Substitutions in a minibinder against a DUF2116 family Zn-ribbon protein

The target was a DUF2116 family Zn-ribbon domain-containing protein from Bacteroidota, possibly just one domain of it, and the binder was a helical miniprotein of 65 residues.

Target sequence: MEPATTRPCLACGKPVKGRIDKKFCDDYCRNVYNNQTKLDESTLVRQIINTLKKNRRILADFLGDKGITKVAKTKLLQAGFQFSYHTHQYVNQKGDIYFFCFEYGYLPLESDWYLLVKRKEEKKEQ

Starting binder: MTVFEELYRRFGPSAAFPLFERLLEELREDGIEVSPEDIDAFEEFARRNGLDEAYRRFLKRYRRS

The site lay along a helical stretch of the target from D40 to R56, with hydrophobic L44, V45, I48, I49 and L52 between charged ends, and extended to S84 through H88 and F102. All structures and binding effects here were predicted from modelled interfaces, and none was measured. Each variant was made from the best binder so far, the parent, and compared with it. The starting binder could not be placed reliably on the target.

1. The V3A/E6M/F11I substitutions, all in the binder's first helix, were predicted to reduce affinity. They shrank two hydrophobic side chains and removed an acid. Neither parent nor variant had a dependable placement, so no contact could explain the decline, and the starting binder remained the parent.

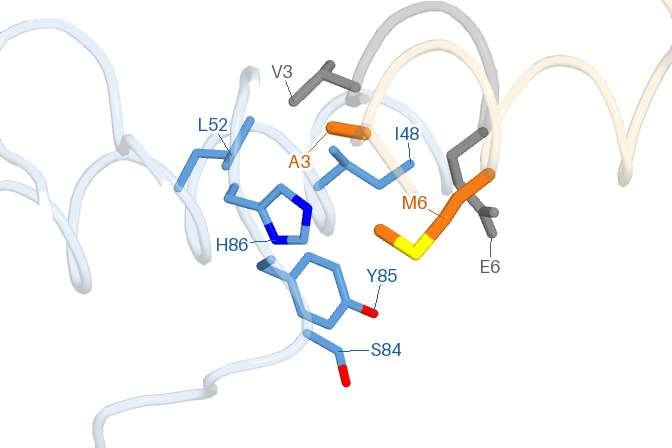
V3A and E6M near target I48, L52 and S84 through H86, with the old binder laid onto the new pose, old side chains gray, new ones orange and target residues blue. Here and below, any dashes link polar atoms that lie close in one sampled model; some don't hold up in repeat predictions, and the text doesn't count them.

2. The L23V/D38A variant performed worse than the parent in the prediction. It shortened a leucine in the second helix and removed a charge from the third. Its position on the target was still uncertain, leaving no structural explanation, and it was dropped.

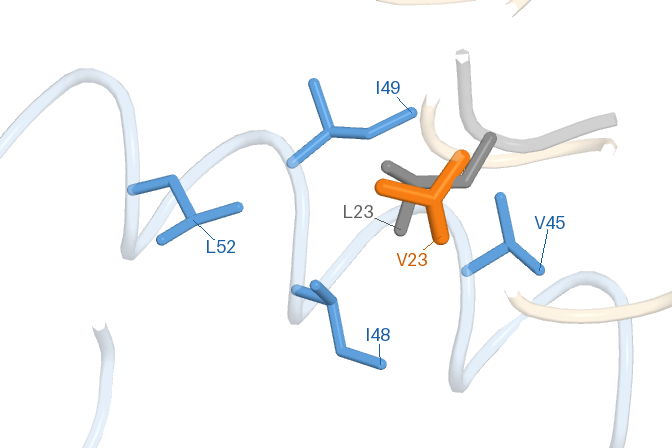
L23V with target V45, I48, I49 and L52.

3. L19M/L23M was predicted to be detrimental to binding. Both second-helix leucines became methionines, which are also hydrophobic but unbranched and more flexible. No well-defined complex emerged to show why this mattered, and the leucines stayed.

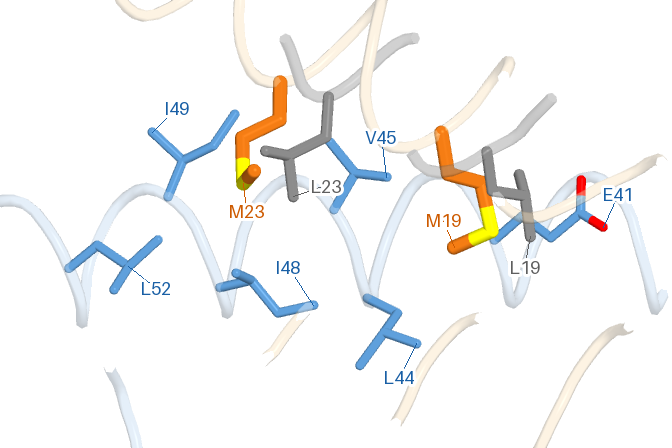
L19M and L23M with target E41, L44, V45, I48, I49 and L52.

4. T2L/E26V seemed to diminish the computed affinity. Making the N-terminal loop and second helix more hydrophobic did not settle the binder onto the target, so again there were no contacts to interpret. Neither substitution was kept.

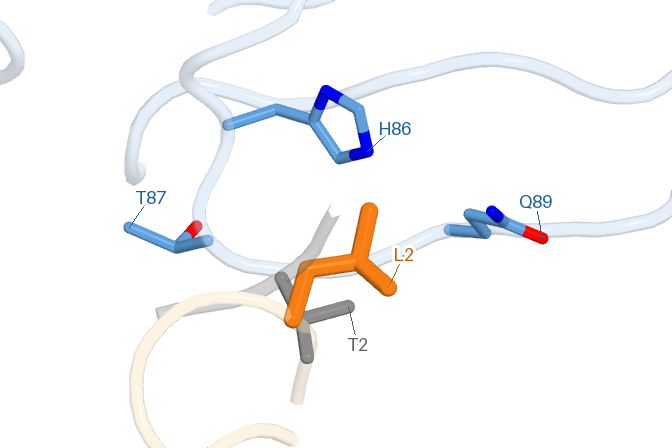
T2L with target H86, T87 and Q89.

5. E6R/P18R/I32L appeared to enhance binding in the model, and a defined complex emerged. Binder R6, in the first helix, lay against target Y85, while R18, in the second, formed a salt bridge with target E41. L32, in the following loop, only grazed target R56 and E103. Charge pairing may have helped, as may removing a helical proline, but the contributions could not be separated. This variant became the parent.

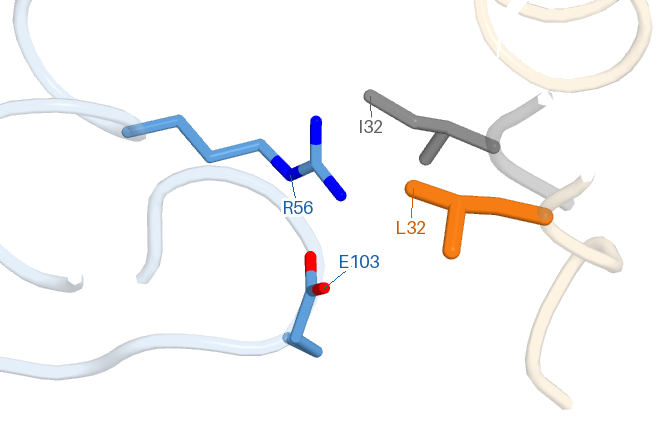
I32L with target R56 and E103, the old binder laid onto the new pose.

6. The T2L/F11Y/R18H substitutions were predicted to reduce affinity sharply, and the binder no longer docked convincingly. In the parent, T2 had rested on target T87, F11 had covered target T37, D40, E41 and L44, and R18 had paired with target E41. Histidine is shorter than arginine and mostly uncharged, so it probably could not maintain that salt bridge, though either other change could have been responsible. The parent was retained.

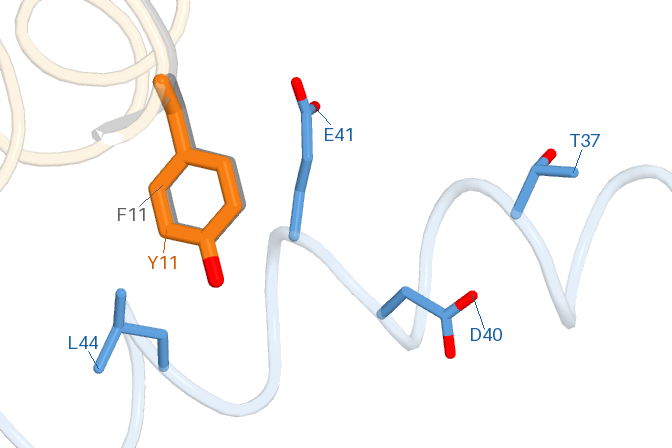
F11Y with target T37, D40, E41 and L44.

7. The F4M variant performed on par with the parent in the prediction. Binder F4, in the first helix, had only brushed target T87, and methionine made no persistent contact. Binder L23 also lost touch with target L52. Neither interaction seemed important, and F4 stayed.

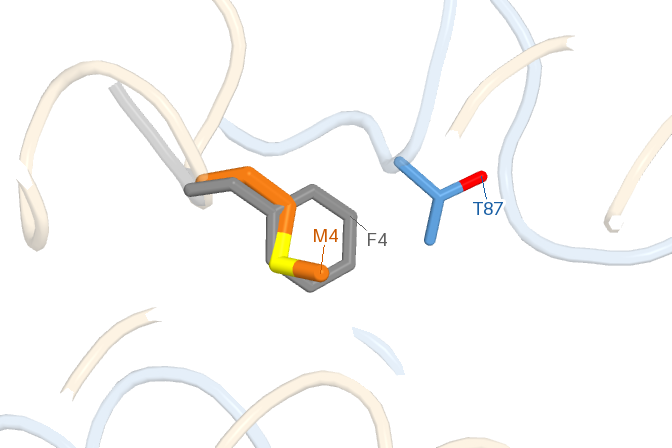
F4M with target T87.

8. T2I/L19Y was predicted to be severely detrimental, leaving no reliable placement. Binder T2 had contacted target T87, and L19 had sat against target I48 and I49. A bulky ring with a hydroxyl may have fitted that aliphatic surface poorly, but the change at position 2 was an equally open explanation. Both were discarded.

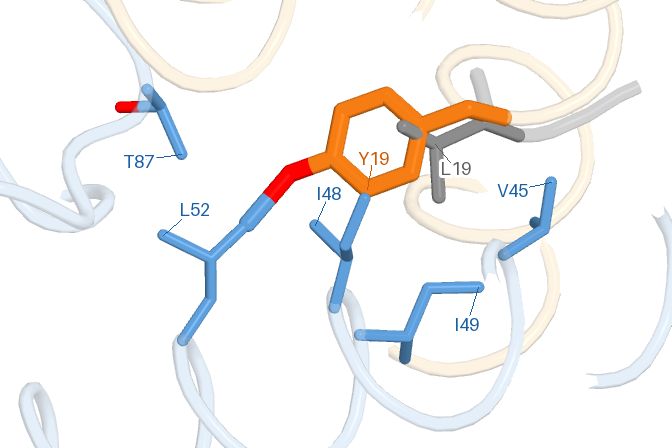
L19Y with target V45, I48, I49, L52 and T87.

9. M1Y/L32W seemed to leave the computed affinity intact. Binder Y1 skimmed target S84 and H86 just as methionine had, and W32 kept a marginal contact with target R56 but not E103. Binder V3 picked up target L52. The large rings apparently found little extra surface to bury, and the parent stood.

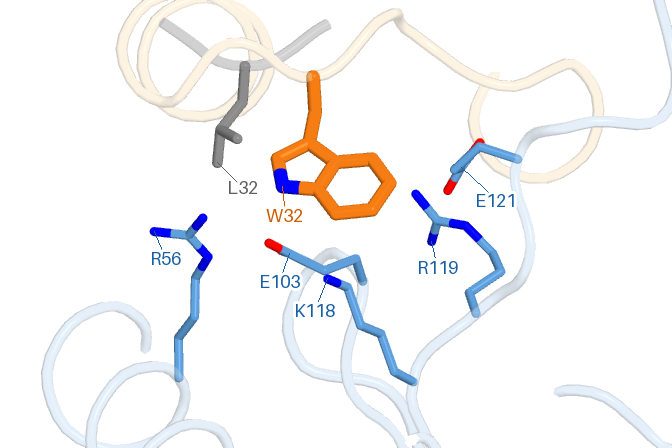
L32W with target R56, E103, K118, R119 and E121.

10. E21K/D38G appeared to enhance modelled binding greatly. Position 21, in the second helix, made no lasting target contact before or after. Position 38, in the third, kept a faint contact with target H88 and lost one with R119. Elsewhere, binder R6 gained target I48 and a hydrogen bond to S84, and binder R10 reached target L44. Meanwhile binder V3, L7 and F11 let go of target Y85, V45 and T37, respectively. The benefit therefore looked indirect, perhaps arising from altered charge or backbone flexibility. Both substitutions entered the parent.

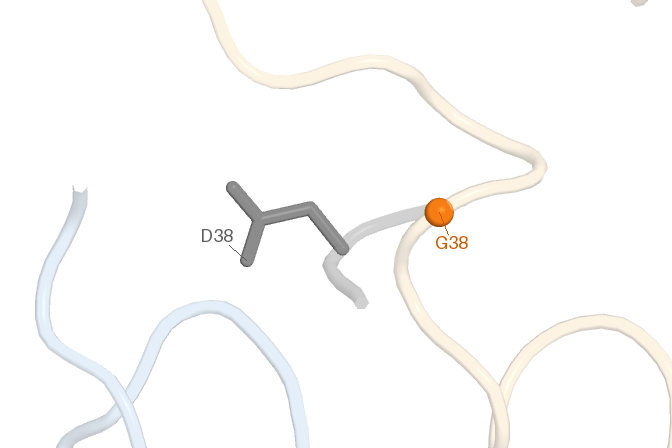
D38G with the old binder laid onto the new pose and no target residue close enough to be drawn.

11. The L23Y/E26N substitutions were predicted to be neutral. Binder L23 had spanned target V45, I48 and I49, whereas tyrosine met I49 and L52, and N26 touched I49 as glutamate had. Binder L7, F11 and L32 lost target I48, D40 and R56, respectively. The hydrophobic strip apparently tolerated a different arrangement here, but the parent was not displaced.

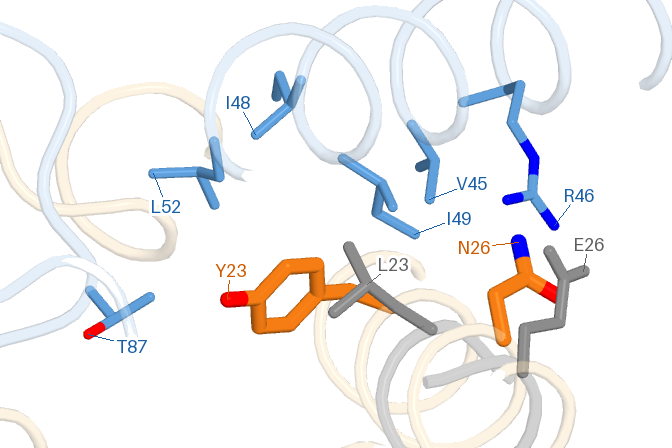
L23Y and E26N with target V45, R46, I48, I49, L52 and T87.

12. The L7F/E33Y variant fared worse than the parent in the prediction. Phenylalanine extended position 7 in the first helix from target I48 to L44 and V45 as well, while loop position 33 still only grazed target F102. However, binder R10 lost target L44 and binder L23 lost V45, suggesting that the ring displaced its neighbours from surface they already covered. It was not carried forward.

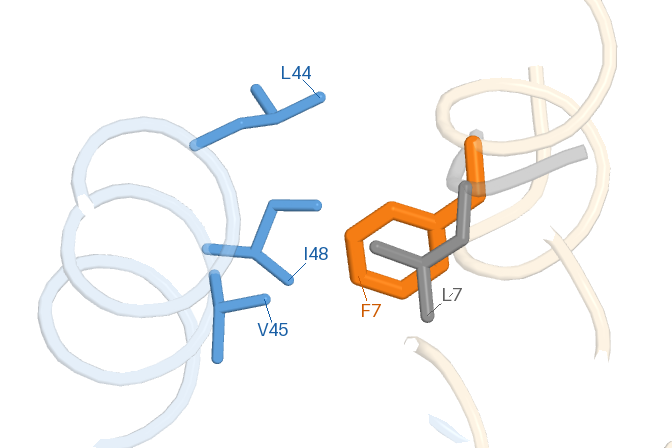
L7F with target L44, V45 and I48.

13. L23I/E33R/V34I was predicted to be neutral for binding. Binder I23 preserved the contacts with target V45, I48 and I49, I34 kept target T87, and R33 remained at the fringe of target F102 despite the charge reversal. Binder R6 lost its hydrogen bond to target Y85 at no evident net cost. The parent was unchanged.

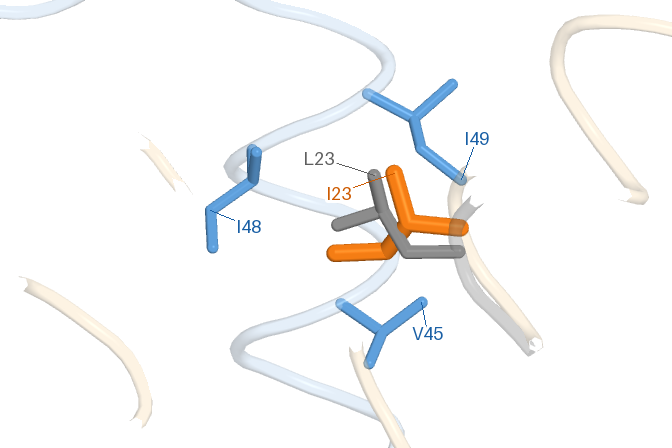
L23I with target V45, I48 and I49.

14. L27V/E33R/I39A seemed to diminish the computed affinity drastically, and the placement became uncertain. Binder L27, in the second helix, had bridged target I49 and F102, a gap valine may have been too short to fill. I39 had no consistent target contact but might have supported the binder's fold through the third helix. E33R had just been tolerated, so suspicion fell on those two truncations. The variant was rejected.

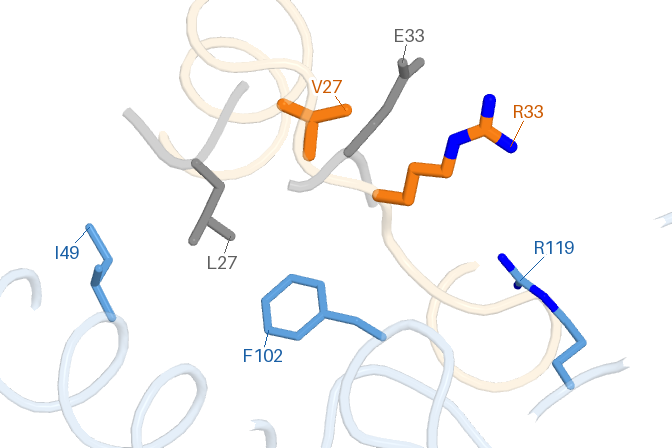
L27V and E33R with target I49, F102 and R119, the variant laid onto the earlier design's pose.

15. L19I/L32F/D40E appeared to impair modelled binding severely, and the binder shifted. Its I19 still met target E41 and V45, but F32 kept only target K53 and R56, losing F102. Binder position 40 stayed off the interface. Binder T2 gained target H86, and V3 gained Y85 and a backbone hydrogen bond with H86. Against that, binder R6 lost target I48 and its hydrogen bond to Y85, and R10 lost L44. The altered shape at 19 or 32 may have driven this unfavorable exchange, and the parent was kept.

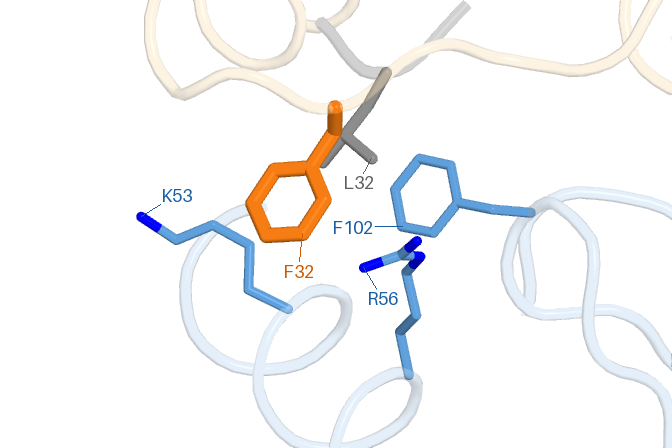
L32F with target K53, R56 and F102.

16. The R6M/D30E substitutions were predicted to reduce affinity. Methionine still lay against target I48 and Y85, but could not reproduce arginine's hydrogen bonds to Y85 and to the side chain and backbone of S84. Binder E30, in the second helix, preserved aspartate's salt bridge with target K53. The missing polar head at position 6 was thus the likelier cause, and both original residues stayed.

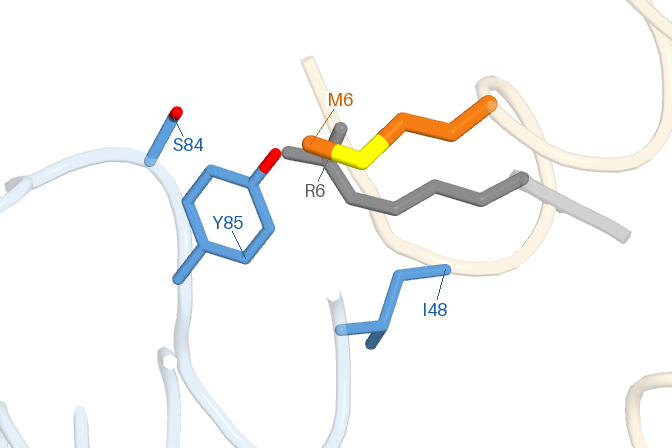
R6M with target I48, S84 and Y85.

17. The V34F variant performed better than the parent in the prediction. In the binder's loop, valine had reached only target T87, whereas phenylalanine also engaged F102, and binder E37 gained a contact with target H88. The gain belonged to this lone substitution, probably because the ring reached aromatic surface that valine, and earlier isoleucine, had not. It became the parent.

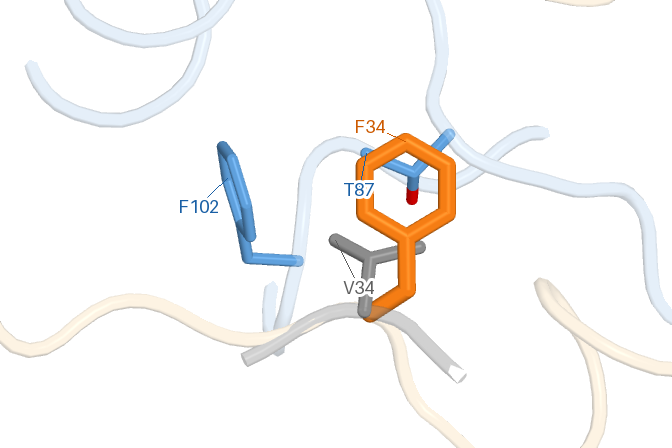
V34F with target T87 and F102.

18. D30E/E33T/D40N was predicted to be neutral for binding. Binder E30 kept the salt bridge to target K53 and also nestled against it, T33 remained marginal to target F102, and binder position 40 still made no sustained contact. Either acid seemed adequate at 30, reinforcing the case against R6M in variant 16. The parent was retained.

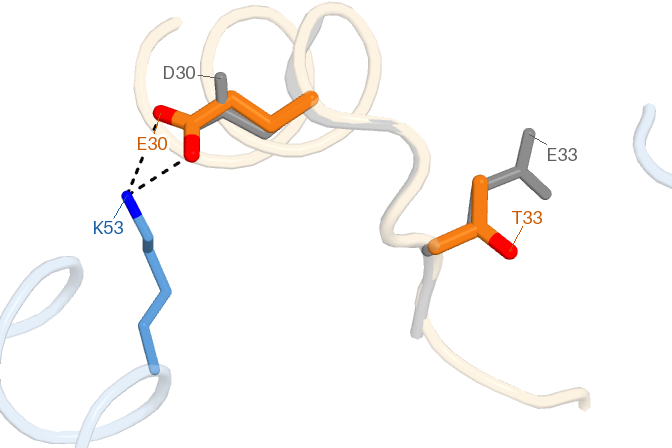
D30E and E33T with target K53.

19. V3I/Y8K/R22Q seemed to diminish the computed affinity. Binder I3 added target L52 to valine's contact with I48, position 8 stayed off the interface, and Q22 lost arginine's glancing contact with target S42. These small differences did not explain the decline, though losing Y8 might have affected the binder's own packing. The substitutions were dropped.

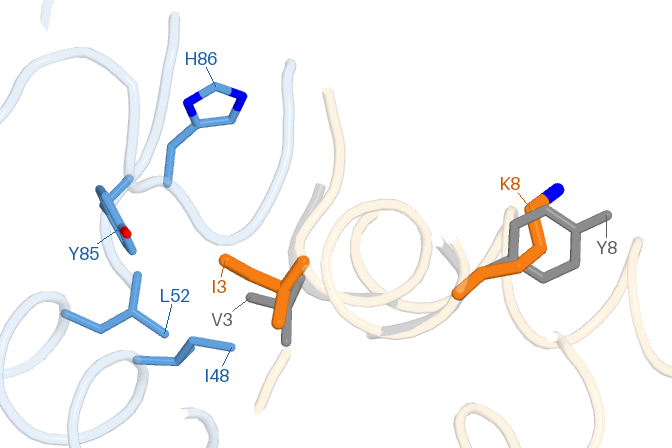
V3I and Y8K with target I48, L52, Y85 and H86.

The best design was variant 17, carrying E6R/P18R/E21K/I32L/V34F/D38G. It had a well-defined modelled interface and was predicted to bind far better than the starting binder.

Final binder: MTVFERLYRRFGPSAAFRLFKRLLEELREDGLEFSPEGIDAFEEFARRNGLDEAYRRFLKRYRRS

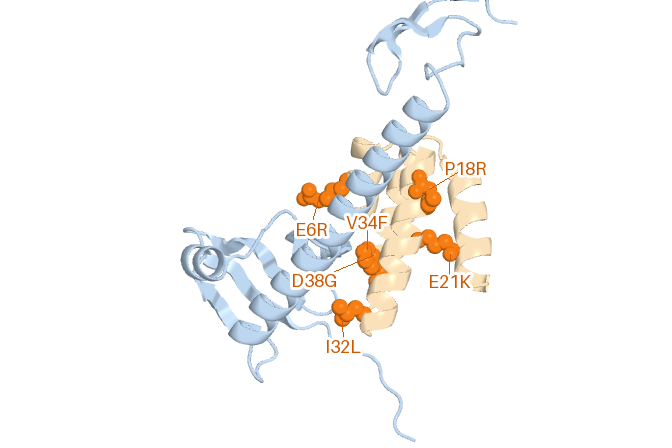
The whole final complex, with the target pale blue, the binder pale orange and side chains that differ from the start as orange spheres.

The predictions favored hydrophobic cover of target L44, V45, I48 and I49, supplied chiefly by binder V3, L7, F11, L19, L23 and L27, with help from R10 and E26. Position 23 tolerated isoleucine or tyrosine once the complex had formed. Around that strip they favored binder R18 opposite target E41, an acid at 30 opposite target K53, and R6 combining nonpolar contact with hydrogen bonds to target Y85 and the S84 backbone. Target F102 was best served by binder L27, L32 and an aromatic ring at 34, while binder S35 hydrogen-bonded to target H88 and E37 lay against it. K21 and G38 were favored together, apparently indirectly.

The predictions argued against a purely hydrophobic residue at binder position 6, extra bulk at 7, and shortening 27 or 39. Every variant altering T2, F11 or L19 also fared worse, although all these warnings came from combined substitutions. Large rings at the margins offered no computed gain, and the one that clearly helped reached target F102 while keeping its position's existing contact.